# Side-chain swaps in a minibinder against a Bacillales DUF1292 protein

A lone phenylalanine stood out among the aspartates and glutamates near the C-terminus of the target, a DUF1292 domain-containing protein from Bacillales. An 88-residue minibinder was modelled against this region.

Target sequence: MANDERIVPVPQERLREVFGNEIELVSEHGSLDKFEIKAEFQLGPYVYAALQSSAMKKEQEVELFRVILTDNGEPQLETIEDDDEWELAAEAYDDLLFANDEMP

Starting binder: SPRLKFEAKNDAEYIAALTAETDRRIGAVLRAVRGGLSREEARAQLRELRRQLTALMIQLQGDPDFPYARYRIRAYRKRVFDIIMALR

Modelled complex:
Amino acid sequence: MANDERIVPVPQERLREVFGNEIELVSEHGSLDKFEIKAEFQLGPYVYAALQSSAMKKEQEVELFRVILTDNGEPQLETIEDDDEWELAAEAYDDLLFANDEMP
Amino acid sequence: SPRLKFEAKNDAEYIAALTAETDRRIGAVLRAVRGGLSREEARAQLRELRRQLTALMIQLQGDPDFPYARYRIRAYRKRVFDIIMALR
Repeated sequence: MANDERIVPVPQERLREVFGNEIELVSEHGSLDKFEIKAEFQLGPYVYAALQSSAMKKEQEVELFRVILTDNGEPQLETIEDDDEWELAAEAYDDLLFANDEMP
Repeated sequence: SPRLKFEAKNDAEYIAALTAETDRRIGAVLRAVRGGLSREEARAQLRELRRQLTALMIQLQGDPDFPYARYRIRAYRKRVFDIIMALR
């Protein structure tokens, strides 16, 4: 079995510094949808954000994006195209969500 | 997709039902892979199981009737993640 040295997620605030607790994204239908910024974290070389709309909250789901900085230093969201990268980011988010659930 | 739900009155009964159902679903996916199910489809089915386990952990947060079941659920969620990555 390959040795899997797990990278620990480190909280970040790039999106919240610009947008506060919510961000609006354009849906595939052209409407603006509001998403709560559930988490932002660095994992290895990349920064990720977990976003949640009210509809996604009912299903206890999040959408994950890379957070990149433009040349001007402004944060933008980028789709995660690699499935393994997505799975690693999703697992890191789950680890942050339940960091306090260690057994006594 | 339907949510997992177990009829149980305490942690021990909950954990037994959880273990049986989770093992059954993991086994079914792995058998299907040996029978030709694509790795992509197998990963999708395991992601759904992982999502359902996460929903259970949230539902049980702070429940005095089930103080320890969520730790077993988290352990299974991690196992499912490891299997997903191994199917690569």

All structures and binding outcomes came from computation, not measurement.

That phenylalanine, target F98, lay against M57 on helix 2 of the starting binder. Basic side chains on binder helices 2 and 3 formed salt bridges with target D84, E87, E91, D94, D95 and D101, while helix 2 also reached the target loop at Q60 and E61. Each trial altered the working design, meaning the best binder so far, and was compared with it.

## Trial 1: F81Y

Once F81Y was made, the predicted interaction with the target was undermined. F81, on binder helix 3, had rested against target E87, L88 and E91, whereas the tyrosine variant could not be placed reliably. The added hydroxyl may have fitted poorly in this patch. The swap was dropped.

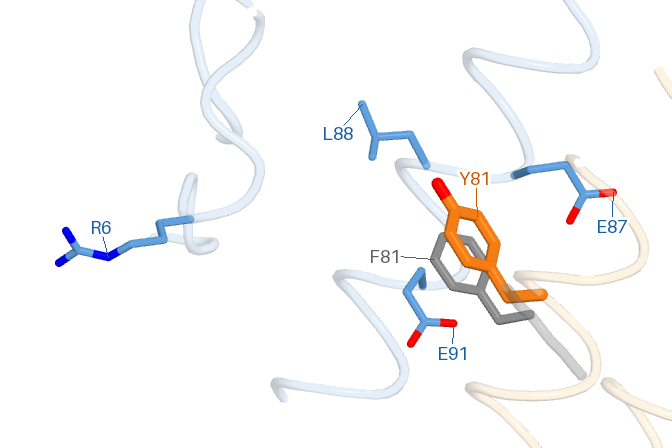
F81Y beside target R6, E87, L88 and E91, with the old side chain in gray, the new one in orange and target residues in blue. Throughout, dashed lines are the polar contacts of just the one model drawn; the discussion ignores those that don't recur across predictions.

## Trial 2: D82P

For D82P, the computed call was weaker binding than the working design. Binder D82 had made no consistent target contact, yet the variant lacked a dependable binding mode. Proline cannot donate a backbone hydrogen bond and probably disturbed helix 3. Aspartate stayed.

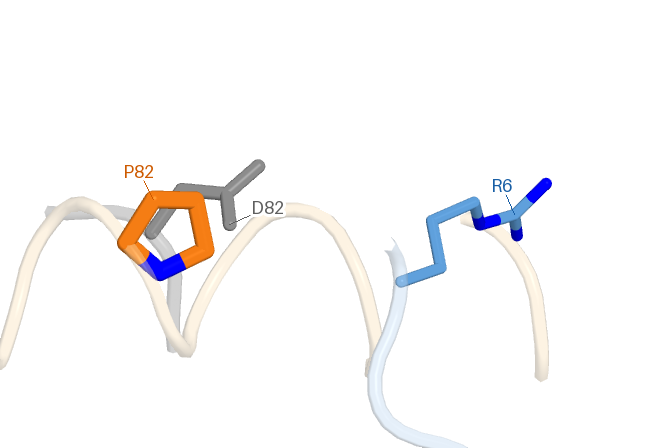
D82P shown with target R6.

## Trial 3: T54R

T54R produced tighter predicted binding. The threonine on binder helix 2 had only grazed target D94. Arginine lay against D94, formed salt bridges with it and target E61, and hydrogen-bonded to the target backbone at Q60. Its length and charge apparently let it link the loop to the acidic helix. The binder shifted, gaining a hydrogen bond from its Q61 to target Q60 and losing one from its R3 to target K58. This variant became the working design.

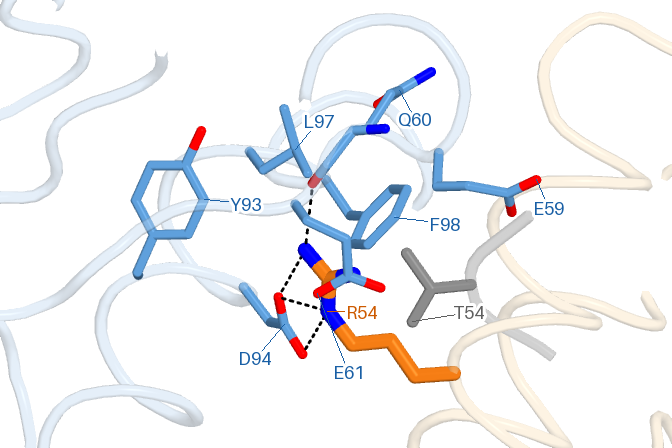
T54R among target Q60, E61, D94, L97 and F98.

## Trial 4: R50S and I58T

With R50S and I58T, binding was expected to decrease. On binder helix 2, R50 had paired with target E87 and E91, and I58 had leaned on target Q60. No trustworthy complex emerged for the variant. The lost charge was a plausible cause, although neither swap was tested alone. Both were discarded.

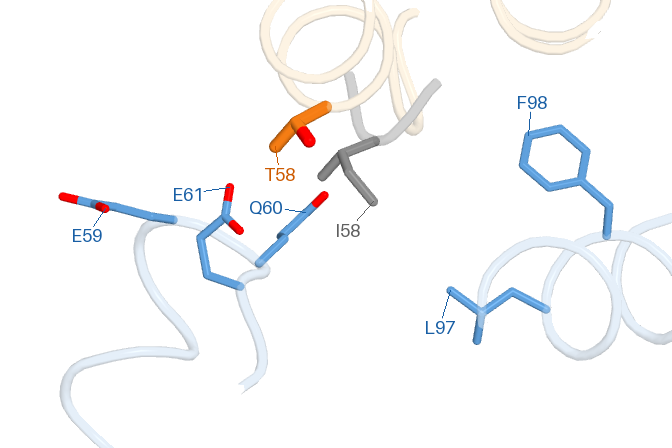
I58T with target E59, Q60, E61, L97 and F98.

## Trial 5: I58V

The verdict on I58V was essentially unaffected binding in the model. Valine touched target Q60 as isoleucine had, suggesting that the extra carbon contributed little. The working design kept I58.

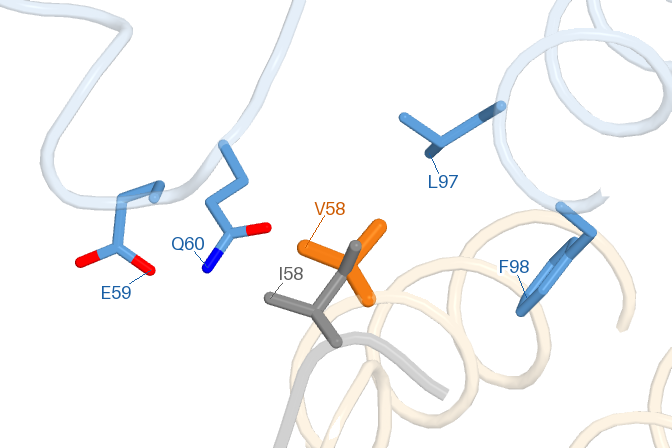
I58V with target E59, Q60, L97 and F98.

## Trial 6: R54Y and F81R

Once R54Y and F81R were made, the predicted interaction was severely undermined. Binder R54 had tied together target Q60, E61 and D94, and binder F81 had covered target E87 and L88. The variant's placement was too uncertain to assign contacts. Either removing the salt bridges or putting a charge beside the leucine could have been responsible. Neither swap was kept.

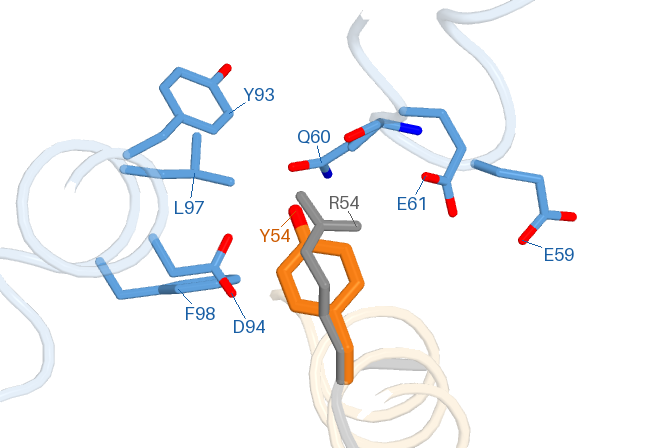
R54Y overlaid on the earlier design's pose, with target Q60, E61, D94 and F98.

## Trial 7: Y71W and R77M

For Y71W with R77M, the computed call was greatly improved binding. Both sat on binder helix 3. Tryptophan retained the tyrosine's contacts with target E102 and M103 and extended to P104. Methionine gave up salt bridges to target E91 and D94 and settled against D94 and F98. The binder shifted, and its R54 also met target F98. Better nonpolar packing may have outweighed the lost charge, but the credit could not be divided. Both swaps were carried forward.

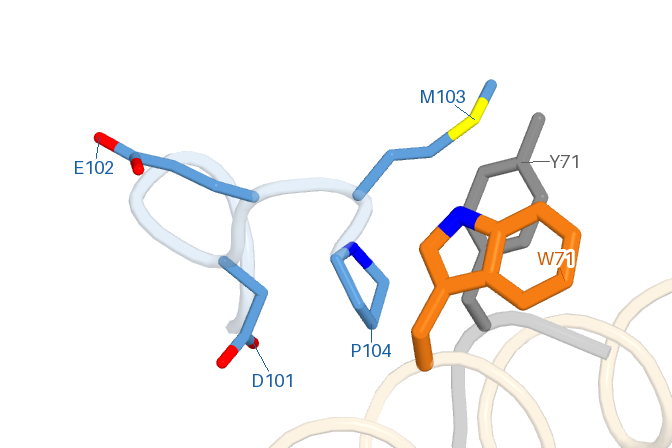
Y71W beside target D101, E102, M103 and P104.

## Trial 8: R74N and F81K

R74N and F81K produced much weaker predicted binding. R74, on binder helix 3, had bridged target E91 and D95 while lying along D94 and F98; the shorter asparagine merely brushed F98. Binder K81 gained a salt bridge to target E91 but lost the ring's packing against E87 and L88. The new ion pair seemed a poor substitute for what the two positions surrendered, and the pair was rejected.

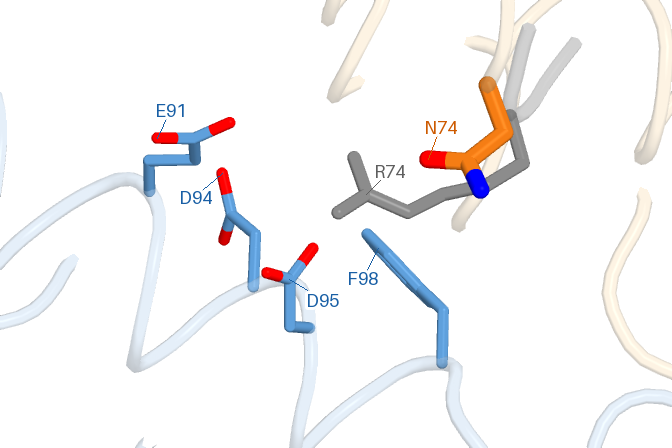
R74N with target E91, D94, D95 and F98.

## Trial 9: R54H and K78Y

With R54H and K78Y, binding was expected to fall sharply. Binder H54 hydrogen-bonded to target D94 but lacked the arginine's salt bridge and its reach to target Q60 and F98. On binder helix 3, Y78 removed a positive charge near target R6, touched R6 and E91, and hydrogen-bonded to D95. Those changes looked favorable, making position 54 the likelier source of the loss. The working design was unchanged.

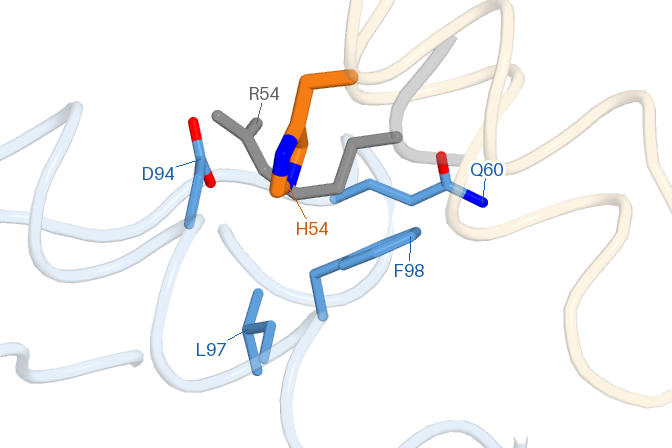
R54H with target Q60, D94, L97 and F98.

## Trial 10: R74H and K78D

The net result of R74H and K78D was poorer predicted binding. Binder H74 still met target F98 and hydrogen-bonded to D95, but the salt bridges to E91 and D95 were gone. Binder D78 paired with target R6 while sitting close to the carboxylates of E91 and D95. Both swaps made helix 3 less positive, which probably suited this acidic surface less well. Neither was retained.

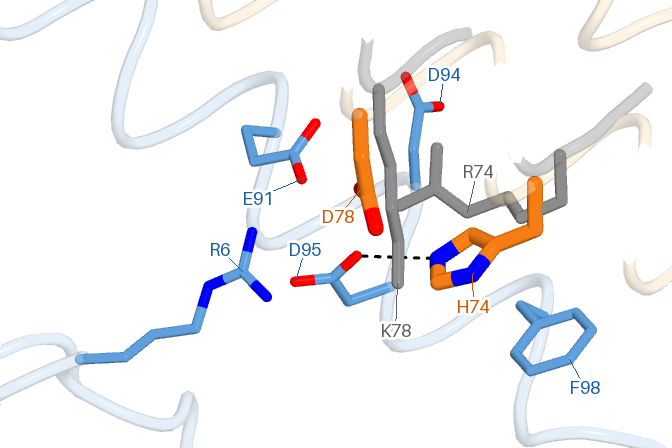
R74H and K78D with target R6, E91, D94, D95 and F98.

## Trial 11: R50M, R54E and A55T

Once R50M, R54E and A55T were made on binder helix 2, the modelled interaction was greatly weakened. R50 had paired with target E87 and R54 with target D94, while A55 had scarcely reached target Q60. The variant had no reliable docked arrangement. Removing one positive charge and reversing another opposite carboxylates was the likely problem. All three swaps were dropped.

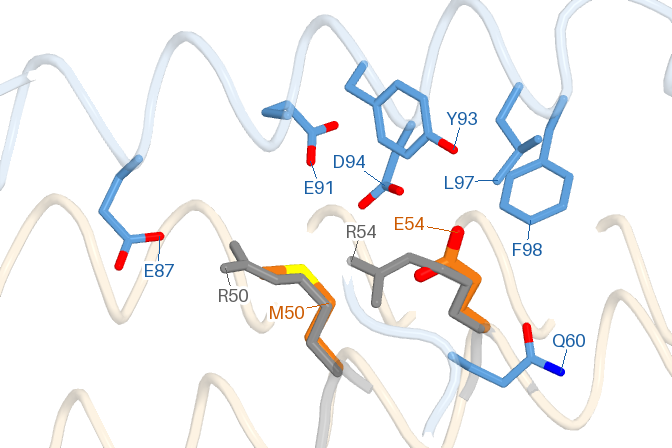
R54E and R50M overlaid on the earlier design's pose, with target Q60, E87, E91 and D94.

## Trial 12: A55Y

For A55Y, the computed call was binding about level with the working design. Tyrosine made fuller contact with target Q60 than alanine had, while binder W71 lost touch with target P104. The position seemed to accept bulk without net benefit, and alanine stayed.

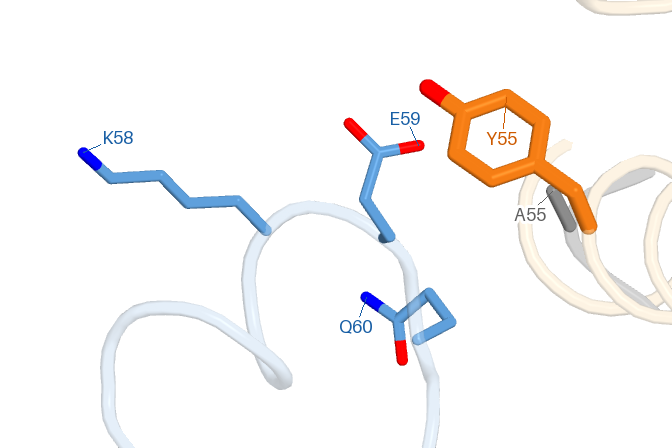
A55Y beside target K58, E59 and Q60.

## Trial 13: R50K, W71S and F81H

Together, R50K, W71S and F81H produced tighter predicted binding. Binder K50 formed salt bridges with target E87, E91 and D94, where arginine had reached only E87. Binder H81 preserved ring packing against target E87, L88 and E91 and added a hydrogen bond to E87. Binder S71 left the target's tail, E102 to P104, and touched F98, so a large ring was apparently dispensable there. Binder M57 and I58 gained contact with target L97, while R54, I58 and M77 lost it with target F98. No single swap could be credited, and all three entered the working design.

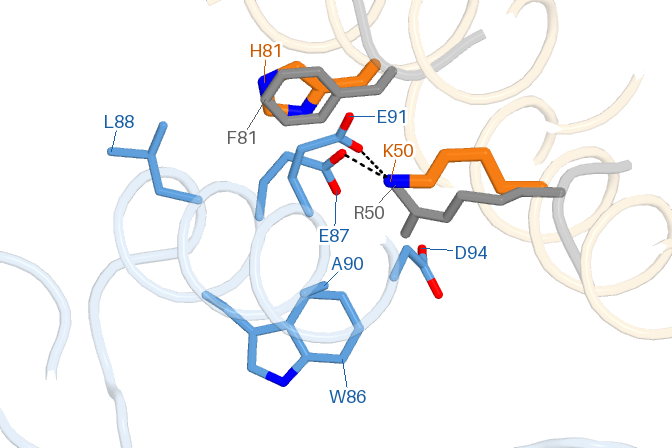
F81H and R50K with target E87, L88, E91 and D94.

## Trial 14: R54K

With R54K, binding was expected to decrease steeply. Lysine kept the salt bridge to target D94 but lost the packing against L97. The binder shifted, and its R3, R47 and R51 lost hydrogen bonds to the target backbone. Charge alone therefore seemed insufficient, and arginine's longer reach and broad guanidinium group may have held helix 2 in position. R54 was retained.

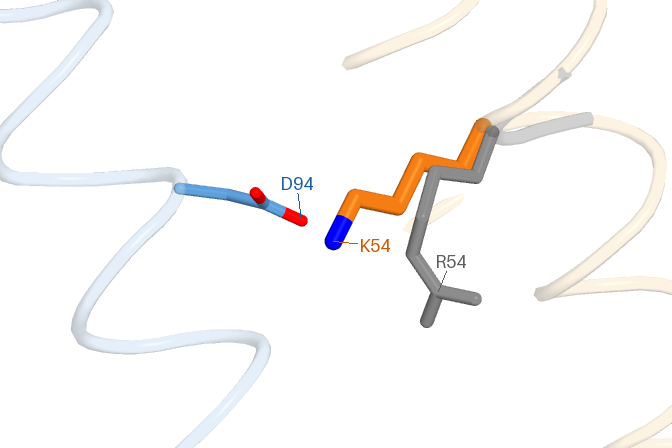
R54K with target D94, the old binder overlaid on the new pose.

## Trial 15: M77F

The verdict on M77F was far poorer predicted binding. Methionine had rested on target D94. Phenylalanine touched target D94, F98 and M103, but with the binder in a different pose. These contacts did not explain the loss; possibly the rigid ring could not fit the earlier arrangement. Methionine stayed.

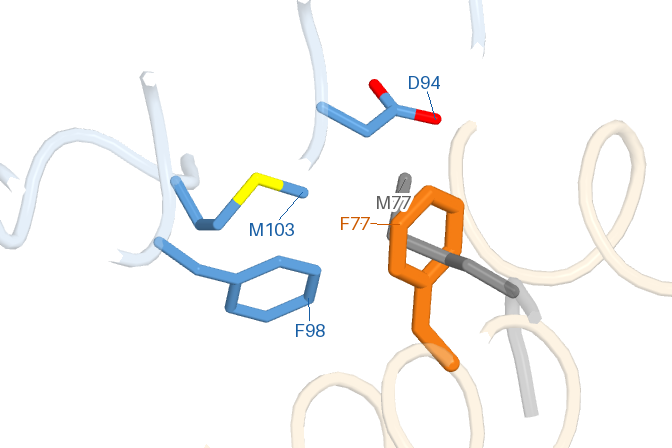
M77F with target D94, F98 and M103.

## Trial 16: R43E, M77K and K78Y

Once R43E, M77K and K78Y were made, the predicted interaction was badly undermined. R43, on binder helix 2, had paired with target D84, binder M77 had lain against target D94, and binder K78 had paired with target D95. The variant could not be docked with confidence. Repulsion between E43 and target D84 was one plausible contributor, alongside the changes to helix 3. The swaps were discarded.

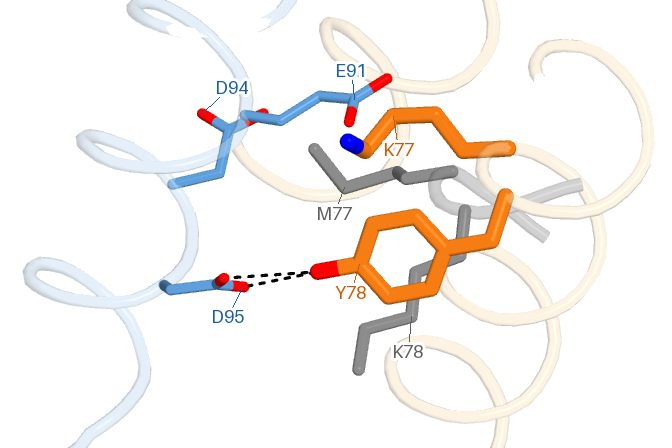
K78Y and M77K with target E91, D94 and D95.

## The design carrying R50K, T54R, Y71S, R77M and F81H

The best design overall came from trial 13. Its interface was modelled with confidence, and its predicted binding was far better than that of the starting binder.

Final binder: SPRLKFEAKNDAEYIAALTAETDRRIGAVLRAVRGGLSREEARAQLRELKRQLRALMIQLQGDPDFPYARSRIRAYMKRVHDIIMALR

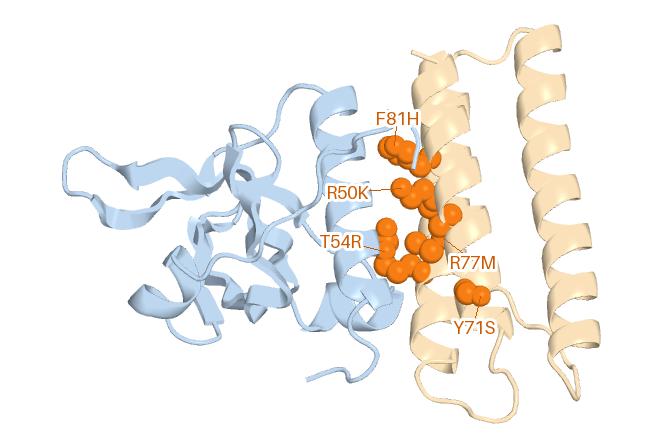
The whole final complex, with the target in pale blue, the binder in pale orange and side chains that differ from the start as orange spheres.

## What the predictions favored

The predictions favored a positively charged binder face along the target's acidic helix: R43 and R88 at target D84, R47 and K50 at target E87, and R74 and K78 at target D95. The clearest preference was for arginine at binder position 54, opposite target D94, where it outperformed both threonine and lysine in single swaps. Support for R74, which combined salt bridges with packing against target F98, came only from paired swaps.

Among these charges, the favored design placed packing residues: binder M57 and I58 against target L97, a flexible methionine at 77, and a compact ring, histidine or phenylalanine, at 81 over target L88. Binder position 55 tolerated tyrosine, 58 tolerated valine, and 71 carried both large and small residues in improved designs.

The predictions argued against proline within helix 3, tyrosine at 81, phenylalanine at 77 and replacing R54. With less certainty, because the swaps came in groups, they also disfavored arginine or lysine at 81 and acidic residues at binder positions 43, 54 and 78, which faced the target's carboxylates.